Engineer: The target is thioredoxin from Eubacteriales, a small redox protein. The site is a patch of loops and neighbouring helix residues, and the binder is a nanobody.

Target sequence: MAKIVSTEEFREEIKNGVTLVDFFATWCGPCKMLAPVLEELATEMEGKAKIIKVDIDESAELADEFRISSVPTMMIFKDGKQEDMMVGFLPKDRIKETLEAHV

Starting nanobody: QLQLVESGGGLVQPGGSLRLSCEASGFTLNSNTVYWYRQAPGKQRELVAFISNSGRMKYADSVKGRFTISRDNAKNTVYLQMNSLRPEDTAIYYCVTGIDQFFASEKYWGKGTPVTVSS

Computed backbone of the complex, before any changes:
């Protein structure tokens, strides 16, 4: 399950391992289309990578820090370091391929 | 064409009031969250308030109790009522809303309306 995290939780969650972060907004149509895709992917990547979500309106400081101007934006972190980024809706297999490259 | 036009800014004395308006053309505001941001000279932009499509409202701590955001869907307009203004409220105020594109959504920014609070 891809949980929505606070700013503090985001900092903790990305520290270790491979984490996919979905920056989203509740008004965002493409973000709503992406949500079920990420739920499937979270199940398939269990034990390999974490998937978390950040609401850019609830965590505006994170959105500013990472210069999020478009949603959804997915970022891949490995041991706290940003390794990759995907902007916009993508099908599950495309996201999975990119994420597995960092596992 | 899509436009967000802010108005109602100007020069006002401390303790005064202004009402900012944000009117959209080319799309409706009622289906999206509308934000007010401000940027003072030499500072980063900051969120002041937003009103969601469901009517949920949120305010920055620095303006709570003084500013009120509201929406008039018949006029396709969002307002920011600013009361008890202080010099530190001096900034350019921007109306911002989310706009869906093909595979993503983006924040779309108005041109801004300047507000100066000074003796």
């Amino acid at each position: 399950m891809a949980k929505i995290v606070s700013t503090e939780e985001f900092r903790e969650e990305i520290k270790n391992g491979v984490t996919l972060v979905d920056f989203f907004a509740t008004w965002c149509g493409p973000c709503k289309m992406l949500a079920p895709v990420l739920e499937e992917l979270a199940t398939e990547m269990e034990g390999k990578a974490k998937i978390i979500k950040v609401d850019i309106d609830e965590s505006a400081e994170l959105a500013d820090e990472f210069r999020i101007s478009s949603v959804p934006t997915m970022m891949i972190f490995k041991d706290g370091k940003q390794e990759d980024m995907m902007v916009g809706f993508l099908p599950k297999d495309r996201i999975k391929e990119t994420l597995e490259a960092h596992v | 064409q899509l436009q967000l036009v802010e108005s109602g800014g100007g020069l006002v004395q401390p303790g005064g009031s202004l009402r900012l308006s944000c009117e959209a053309s080319g799309f409706t505001l009622n289906s999206n969250t509308v934000y007010w941001y401000r940027q003072a000279p030499g500072k980063q932009r900051e969120l002041v308030a937003f009103i969601s499509n469901s009517g949920r409202m949120k305010y920055a701590d620095s303006v709570k109790g003084r500013f009120t955001i509201s929406r008039d869907n018949a006029k396709n307009t969002v307002y920011l009522q600013m009361n008890s203004l202080r010099p530190e409220d001096t900034a350019i105020y921007y109306c911002v809303t989310g706009i869906d594109q093909f595979f993503a959504s983006e924040k779309y920014w108005g041109k801004g309306t300047p507000v100066t609070v000074s003796s």

Analyst: All structures and binding effects here are computed predictions, not measurements. Numbering is sequential along each chain, without an antibody scheme. Substituted residues are always the binder's, and the partners they touch are the target's.

Engineer: What about aspartate 100 to leucine with alanine 104 to aspartate? Asp100 hydrogen-bonds to the Gly29 backbone, and Ala104 grazes the surface around Val71.

Analyst: Predicted binding is weaker than for the starting design, and no reliable pose emerges to explain why. The start remains the parent, which only an improved variant replaces.

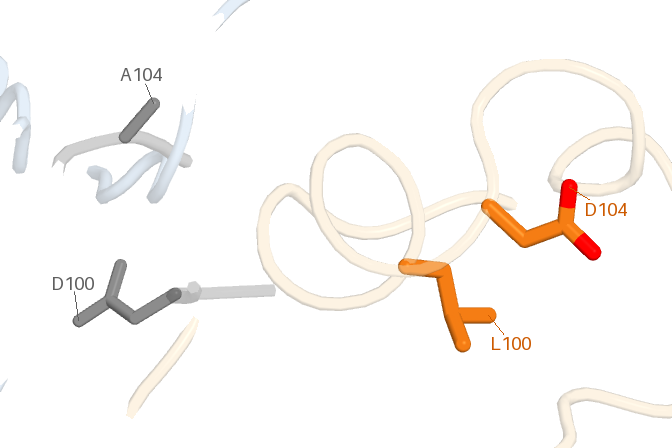
Aspartate 100 to leucine and alanine 104 to aspartate, old binder overlaid on the new pose, with old side chains gray, new ones orange and no target residue (otherwise blue) close enough to draw. Each close-up shows one of several predicted models, with close polar atoms joined by dashes; some don't hold up in repeat predictions, and the text doesn't count them.

Engineer: And alanine 104 to tryptophan with serine 105 to asparagine? Ser105 lies against Trp27 and Cys28 and shares a backbone hydrogen bond with Val71.

Analyst: The pair is expected to hurt. The pose is uncertain, but larger side chains may crowd this stretch.

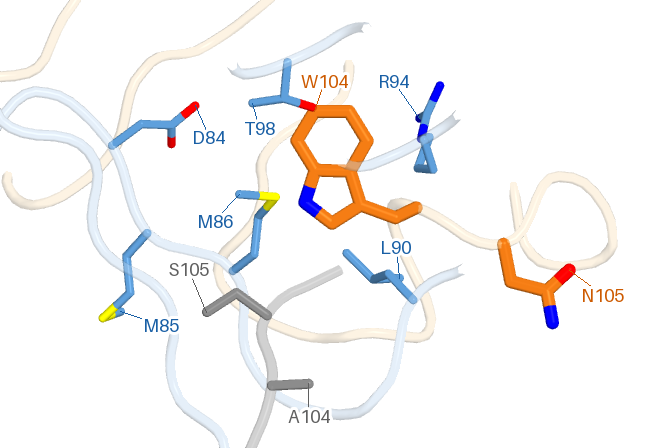
Alanine 104 to tryptophan and serine 105 to asparagine, old binder overlaid on the new pose, with target Met85, Met86 and Leu90.

Engineer: What of arginine 56 to valine with lysine 107 to phenylalanine? Arg56 forms a salt bridge with Glu58, and Lys107 rests on Trp27.

Analyst: Predicted binding is stronger, and this becomes the parent. That salt bridge goes, but Phe107 contacts Trp27, Ile56, Ser69, Ser70 and Val71, with a backbone hydrogen bond to Ser69. A ring probably suits this partly hydrophobic patch better than a charge.

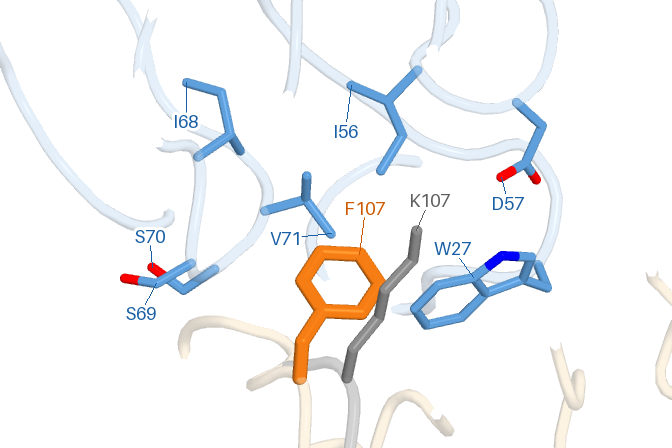
Lysine 107 to phenylalanine, with target Trp27, Ile56, Ser69 and Val71.

Engineer: Asparagine 53 to phenylalanine with aspartate 100 to serine? Asn53 has no lasting contact, and Asp100 now only skims Trp27 through Pro30.

Analyst: Binding is predicted to be far weaker. Without a dependable pose, the cause stays open.

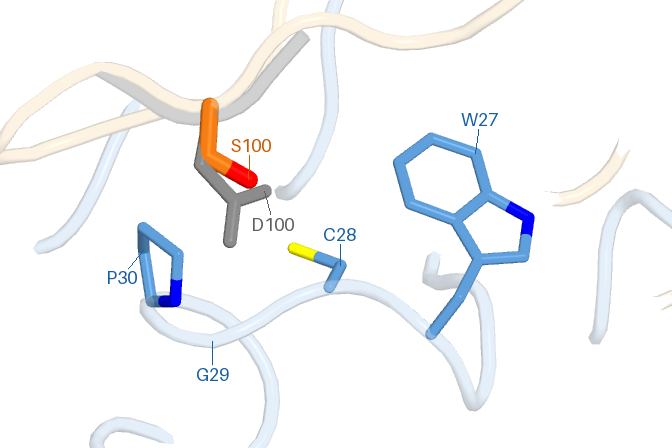
Aspartate 100 to serine, with target Trp27 through Pro30.

Engineer: How about phenylalanine 102 to tryptophan, serine 105 to tryptophan and phenylalanine 107 to threonine? Phe102 brushes Pro30, while the others both touch Trp27 and Val71.

Analyst: These are expected to hurt badly. No pose is convincing; crowding at 105 and losing the ring at 107 are both plausible causes.

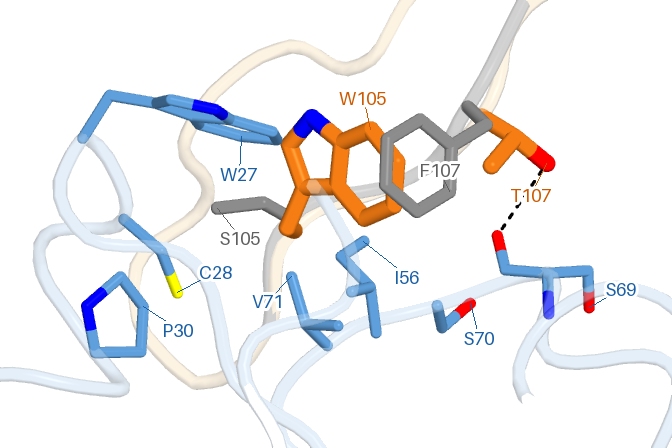
Serine 105 to tryptophan and phenylalanine 107 to threonine, with target Trp27, Ile56 and Val71.

Engineer: And threonine 33 to valine with serine 105 to alanine? Both old residues sit against Trp27.

Analyst: This is expected to help, and both substitutions carry forward. They keep their contacts, and binder Asp100 regains its Gly29 hydrogen bond. Shedding hydroxyls may suit the largely nonpolar tryptophan ring.

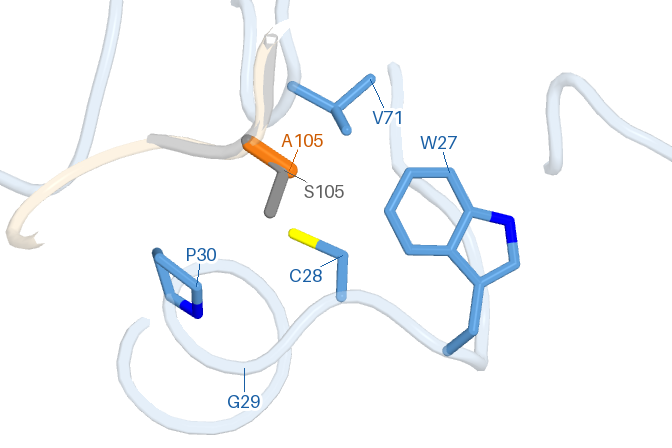
Serine 105 to alanine, with target Trp27, Cys28 and Val71.

Engineer: What about alanine 105 to serine with glutamate 106 to histidine? Ala105 touches Trp27, Cys28 and Val71; Glu106 hardly reaches Ser69 and Ser70.

Analyst: Predicted binding is weaker. His106 meets Ser70, but Ser105 loses Cys28 and binder Asp100 loses its Gly29 bond. That fits a preference for alanine at 105 without isolating it.

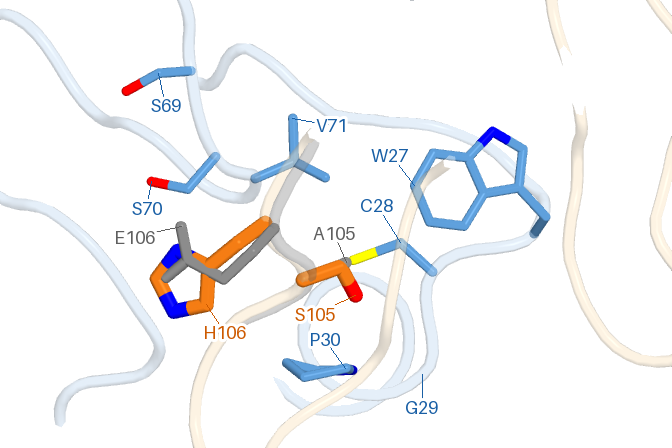
Alanine 105 to serine and glutamate 106 to histidine, with target Trp27, Cys28 and Ser70.

Engineer: Tyrosine 35 to tryptophan with phenylalanine 107 to valine? Tyr35 hydrogen-bonds to Trp27 and Asp57, and Phe107 covers the Ile56 patch.

Analyst: Much weaker binding is predicted, with no trustworthy pose. Tryptophan lacks tyrosine's hydroxyl and valine covers less surface than phenylalanine, so either could be responsible.

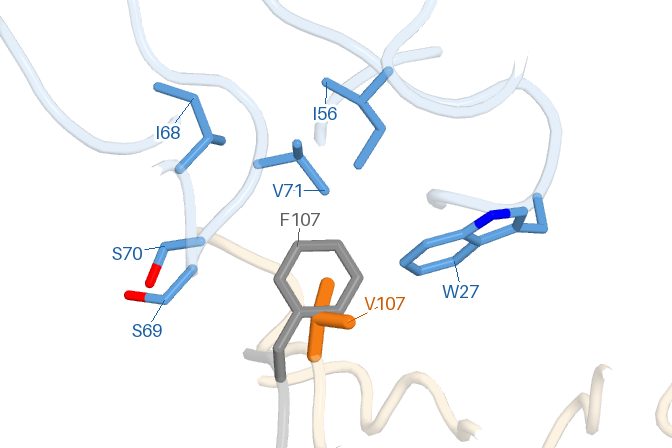
Phenylalanine 107 to valine, with target Trp27, Ile56 and Val71.

Engineer: What of aspartate 100 to glutamate with alanine 105 to aspartate? Both old residues touch Cys28, and Asp100 bonds to Gly29.

Analyst: They are expected to hurt greatly. The placement is unresolved, though burying a charge at 105 would probably be costly.

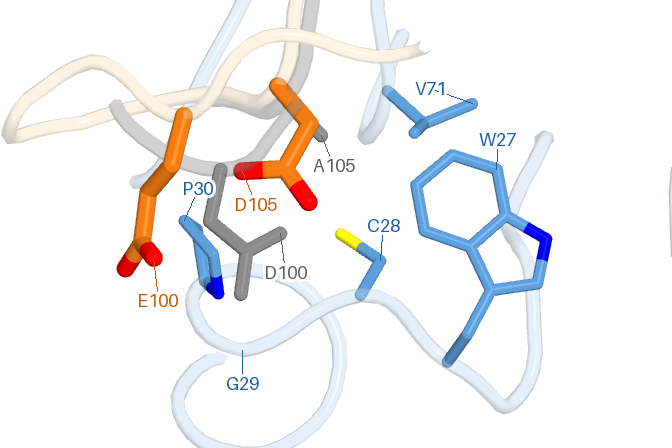
Aspartate 100 to glutamate and alanine 105 to aspartate, with target Trp27 through Pro30 and Val71.

Engineer: And lysine 58 to arginine, aspartate 100 to leucine and phenylalanine 103 to tyrosine? Binder Lys58 pairs with target Glu58, Asp100 with Gly29, and Phe103 with Phe89.

Analyst: Predicted binding is about the same, so the parent stays. Arg58 keeps the salt bridge, and Tyr103 keeps the packing and backbone hydrogen bond with Phe89. Leu100 settles against Pro30, perhaps offsetting the lost Gly29 bond.

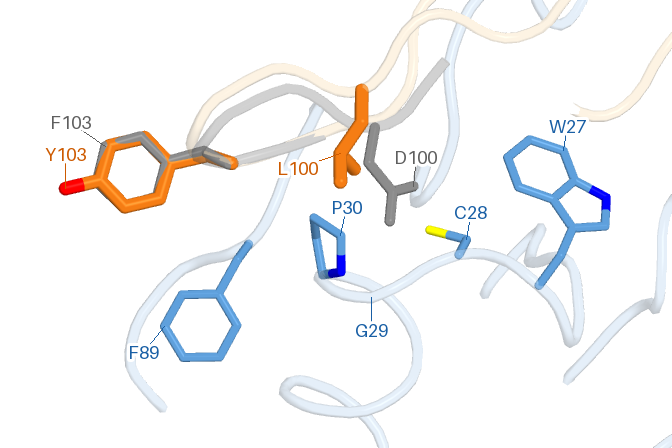
Aspartate 100 to leucine and phenylalanine 103 to tyrosine, with target Gly29, Pro30 and Phe89.

Engineer: Tyrosine 35 to isoleucine with alanine 105 to serine? Tyr35 bonds to Trp27 and Asp57, and Ala105 nestles against Trp27 and Cys28.

Analyst: Predicted binding is far weaker. Ile35 touches Trp27 without those bonds, and Ser105 keeps only its Val71 backbone bond. Binder Tyr37 picks up Asp57, but the salt bridge to target Glu58 disappears, suggesting a shifted interface.

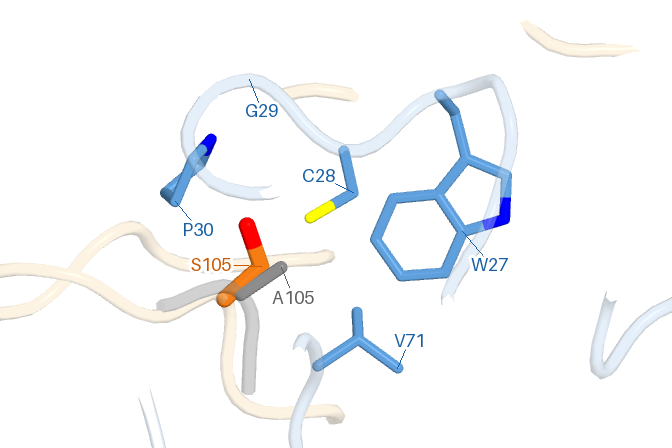
Alanine 105 to serine, with target Trp27, Cys28 and Val71.

Engineer: How about glycine 98 to alanine with alanine 104 to phenylalanine? Gly98 grazes Trp27, and Ala104 sits loosely near Pro30 and Val71.

Analyst: The prediction is essentially unchanged, and neither is kept. Ala98 lies against Trp27 while Phe104 remains loose. Contacts lost at Cys28 and Gly29 of the target may cancel any gain.

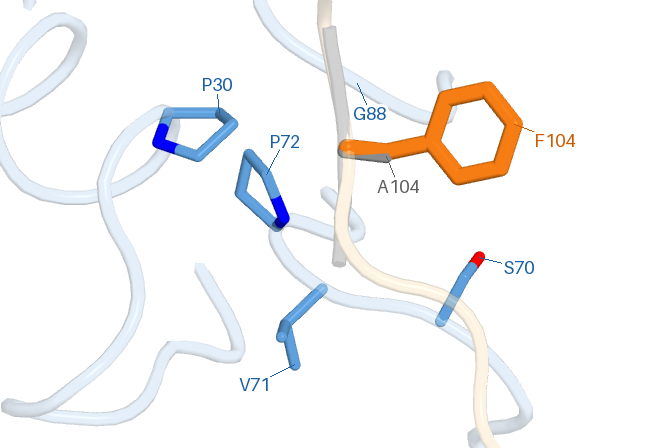
Alanine 104 to phenylalanine, with target Pro30, Val71 and Gly88.

Engineer: Aspartate 100 to threonine with phenylalanine 103 to valine? Asp100 contacts Cys28 and Gly29, and Phe103 contacts Phe89.

Analyst: Expected binding stays level with the parent, which stands. Thr100 meets Pro30, and Val103 touches Gly88 and Phe89, retaining the backbone bond. That bond may matter more than a ring at 103.

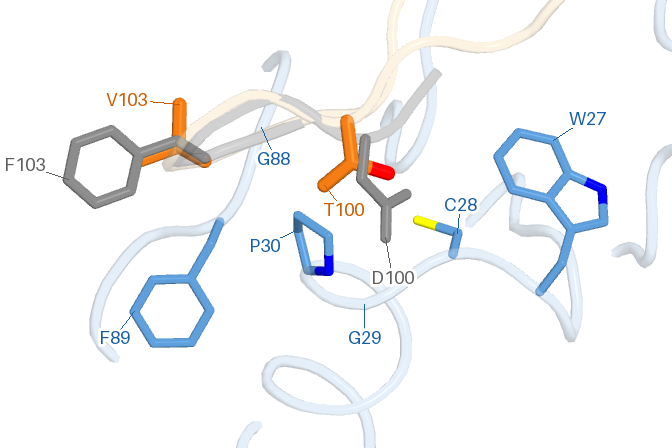
Aspartate 100 to threonine and phenylalanine 103 to valine, with target Pro30, Gly88 and Phe89.

Engineer: What about lysine 58 to histidine, glutamine 101 to methionine and glutamate 106 to lysine? Lys58 bridges to target Glu58, Gln101 skims Pro30, and Glu106 skims Ser69 and Ser70.

Analyst: Weaker binding is predicted. Met101 and Lys106 stay peripheral, while the shorter, mostly neutral His58 loses the salt bridge, the likeliest cause.

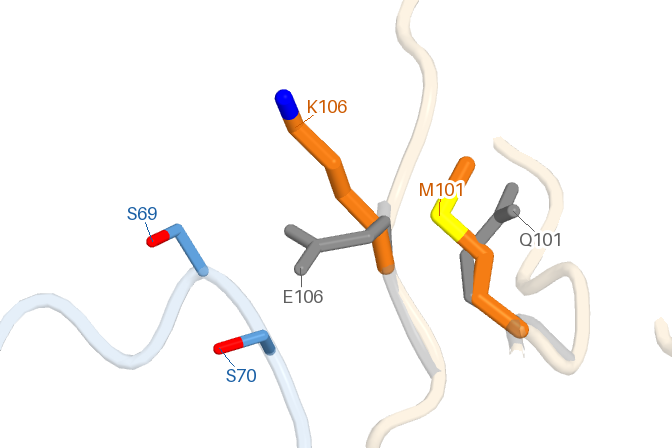
Glutamine 101 to methionine and glutamate 106 to lysine, with target Ser69 and Ser70.

Engineer: And valine 33 to methionine with glycine 98 to tryptophan? Val33 rests on Trp27, which Gly98 scarcely reaches.

Analyst: The pair is expected to hurt. Trp98 spreads across Trp27, Ile56 and Ile68 through Val71, but Met33 moves to Asp57 and binder Tyr35 loses its hydrogen bonds. The added bulk may displace that tyrosine.

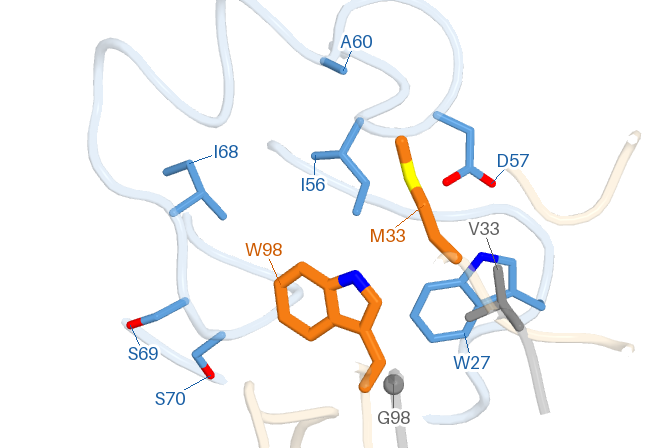
Valine 33 to methionine and glycine 98 to tryptophan, with target Trp27, Ile56 and Asp57.

Engineer: Serine 52 to threonine with glycine 98 to alanine? Ser52 has no stable partner, and Gly98 only brushes Trp27.

Analyst: Predicted binding is stronger, making this variant the parent. Ala98 presses against Trp27 and Thr52 grazes it, although contacts with Cys28 and Gly29 are lost. A snugger fit around Trp27 may explain it, but neither substitution is isolated.

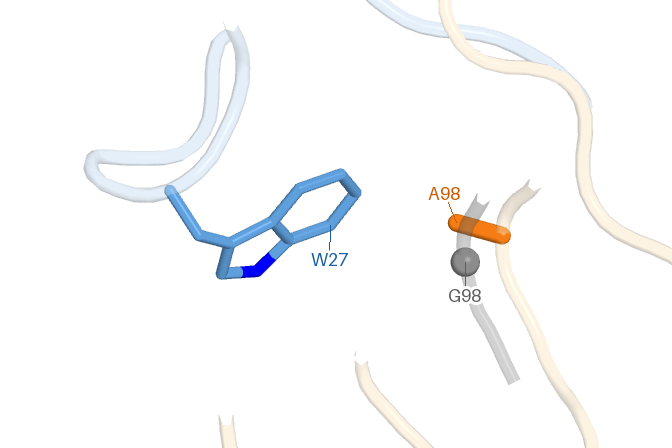
Glycine 98 to alanine, with target Trp27.

Engineer: What of tyrosine 35 to valine, alanine 98 to threonine and alanine 104 to leucine? Tyr35 bonds to Trp27 and Asp57, Ala98 touches Trp27, and Ala104 lies loosely near Gly88.

Analyst: Binding is predicted to weaken. Val35 and Thr98 touch Trp27, and Leu104 reaches Ser70, Val87 and Gly88. That probably cannot replace Tyr35's hydrogen bonds, even with binder Tyr37 taking up Asp57.

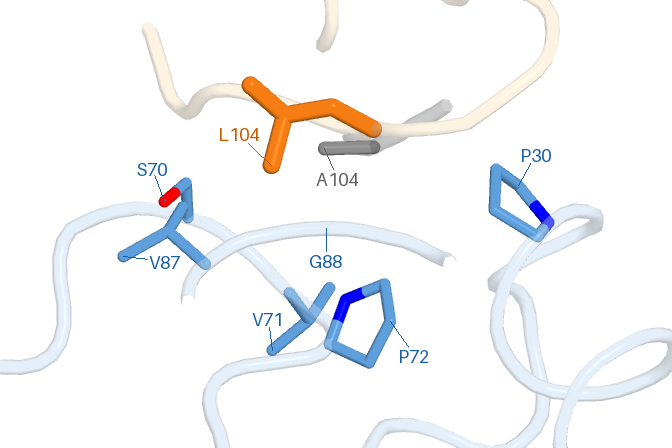
Alanine 104 to leucine, with target Ser70, Val87 and Gly88.

Engineer: And lysine 58 to arginine, aspartate 100 to leucine and glutamate 106 to arginine? Lys58 pairs with target Glu58, Asp100 now skims Gly29 and Pro30, and Glu106 rests on Ser70.

Analyst: Together they are expected to help, and all carry forward. Arg58 holds the salt bridge, Leu100 lies against Pro30, and Arg106 only grazes Ser69 and Ser70. With the Gly29 bond already absent, leucine may add hydrophobic contact at little cost.

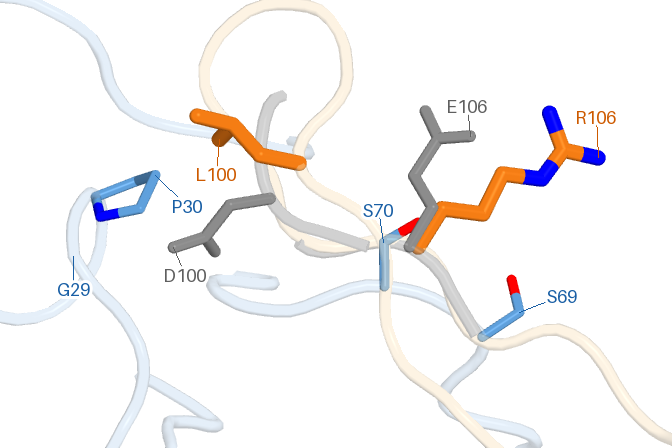
Aspartate 100 to leucine and glutamate 106 to arginine, with target Gly29, Pro30, Ser69 and Ser70.

Engineer: Valine 33 to alanine with phenylalanine 103 to tyrosine? Val33 touches Trp27, and Phe103 touches Phe89.

Analyst: Predicted binding is far weaker. The contacts persist, so they do not explain it. Tyr103 appears in an earlier neutral variant, which tentatively points to the smaller side chain at 33.

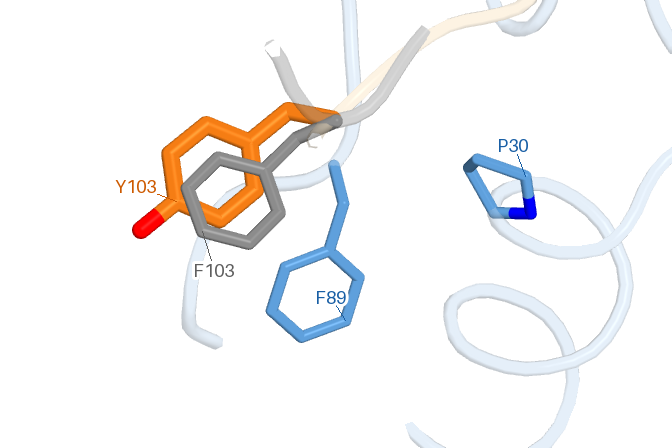
Phenylalanine 103 to tyrosine, with target Pro30 and Phe89.

Engineer: Which design is best overall?

Analyst: The current parent, carrying Val33, Thr52, Val56, Arg58, Ala98, Leu100, Ala105, Arg106 and Phe107. Its predicted binding is far stronger than the start's, and its interface is modelled with confidence.

Its sequence: QLQLVESGGGLVQPGGSLRLSCEASGFTLNSNVVYWYRQAPGKQRELVAFITNSGVMRYADSVKGRFTISRDNAKNTVYLQMNSLRPEDTAIYYCVTAILQFFAARFYWGKGTPVTVSS

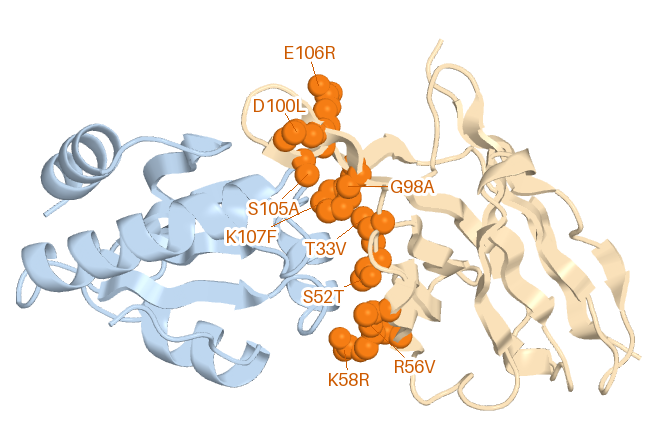
The whole final complex, target pale blue and binder pale orange, with side chains that differ from the start as orange spheres.

Engineer: What does this target want from a binder?

Analyst: The predictions favor surrounding target Trp27 with fitted nonpolar side chains: valine at 33, alanine at 98 and 105, and phenylalanine at 107 reaching toward Ile56 and Val71. They also favor binder Tyr35 hydrogen-bonding to Trp27 and Asp57, lysine or arginine at 58 facing target Glu58, and possibly leucine at 100 against Pro30. Binder positions 103, 105 and 107 supply backbone hydrogen bonds to Phe89, Val71 and Ser69.

Because substitutions come in groups, these preferences are inferences. The predictions argue against replacing Tyr35 or Phe107, shrinking or enlarging Val33, losing the positive charge at 58, and putting bulk at 98 or bulk or charge at 105.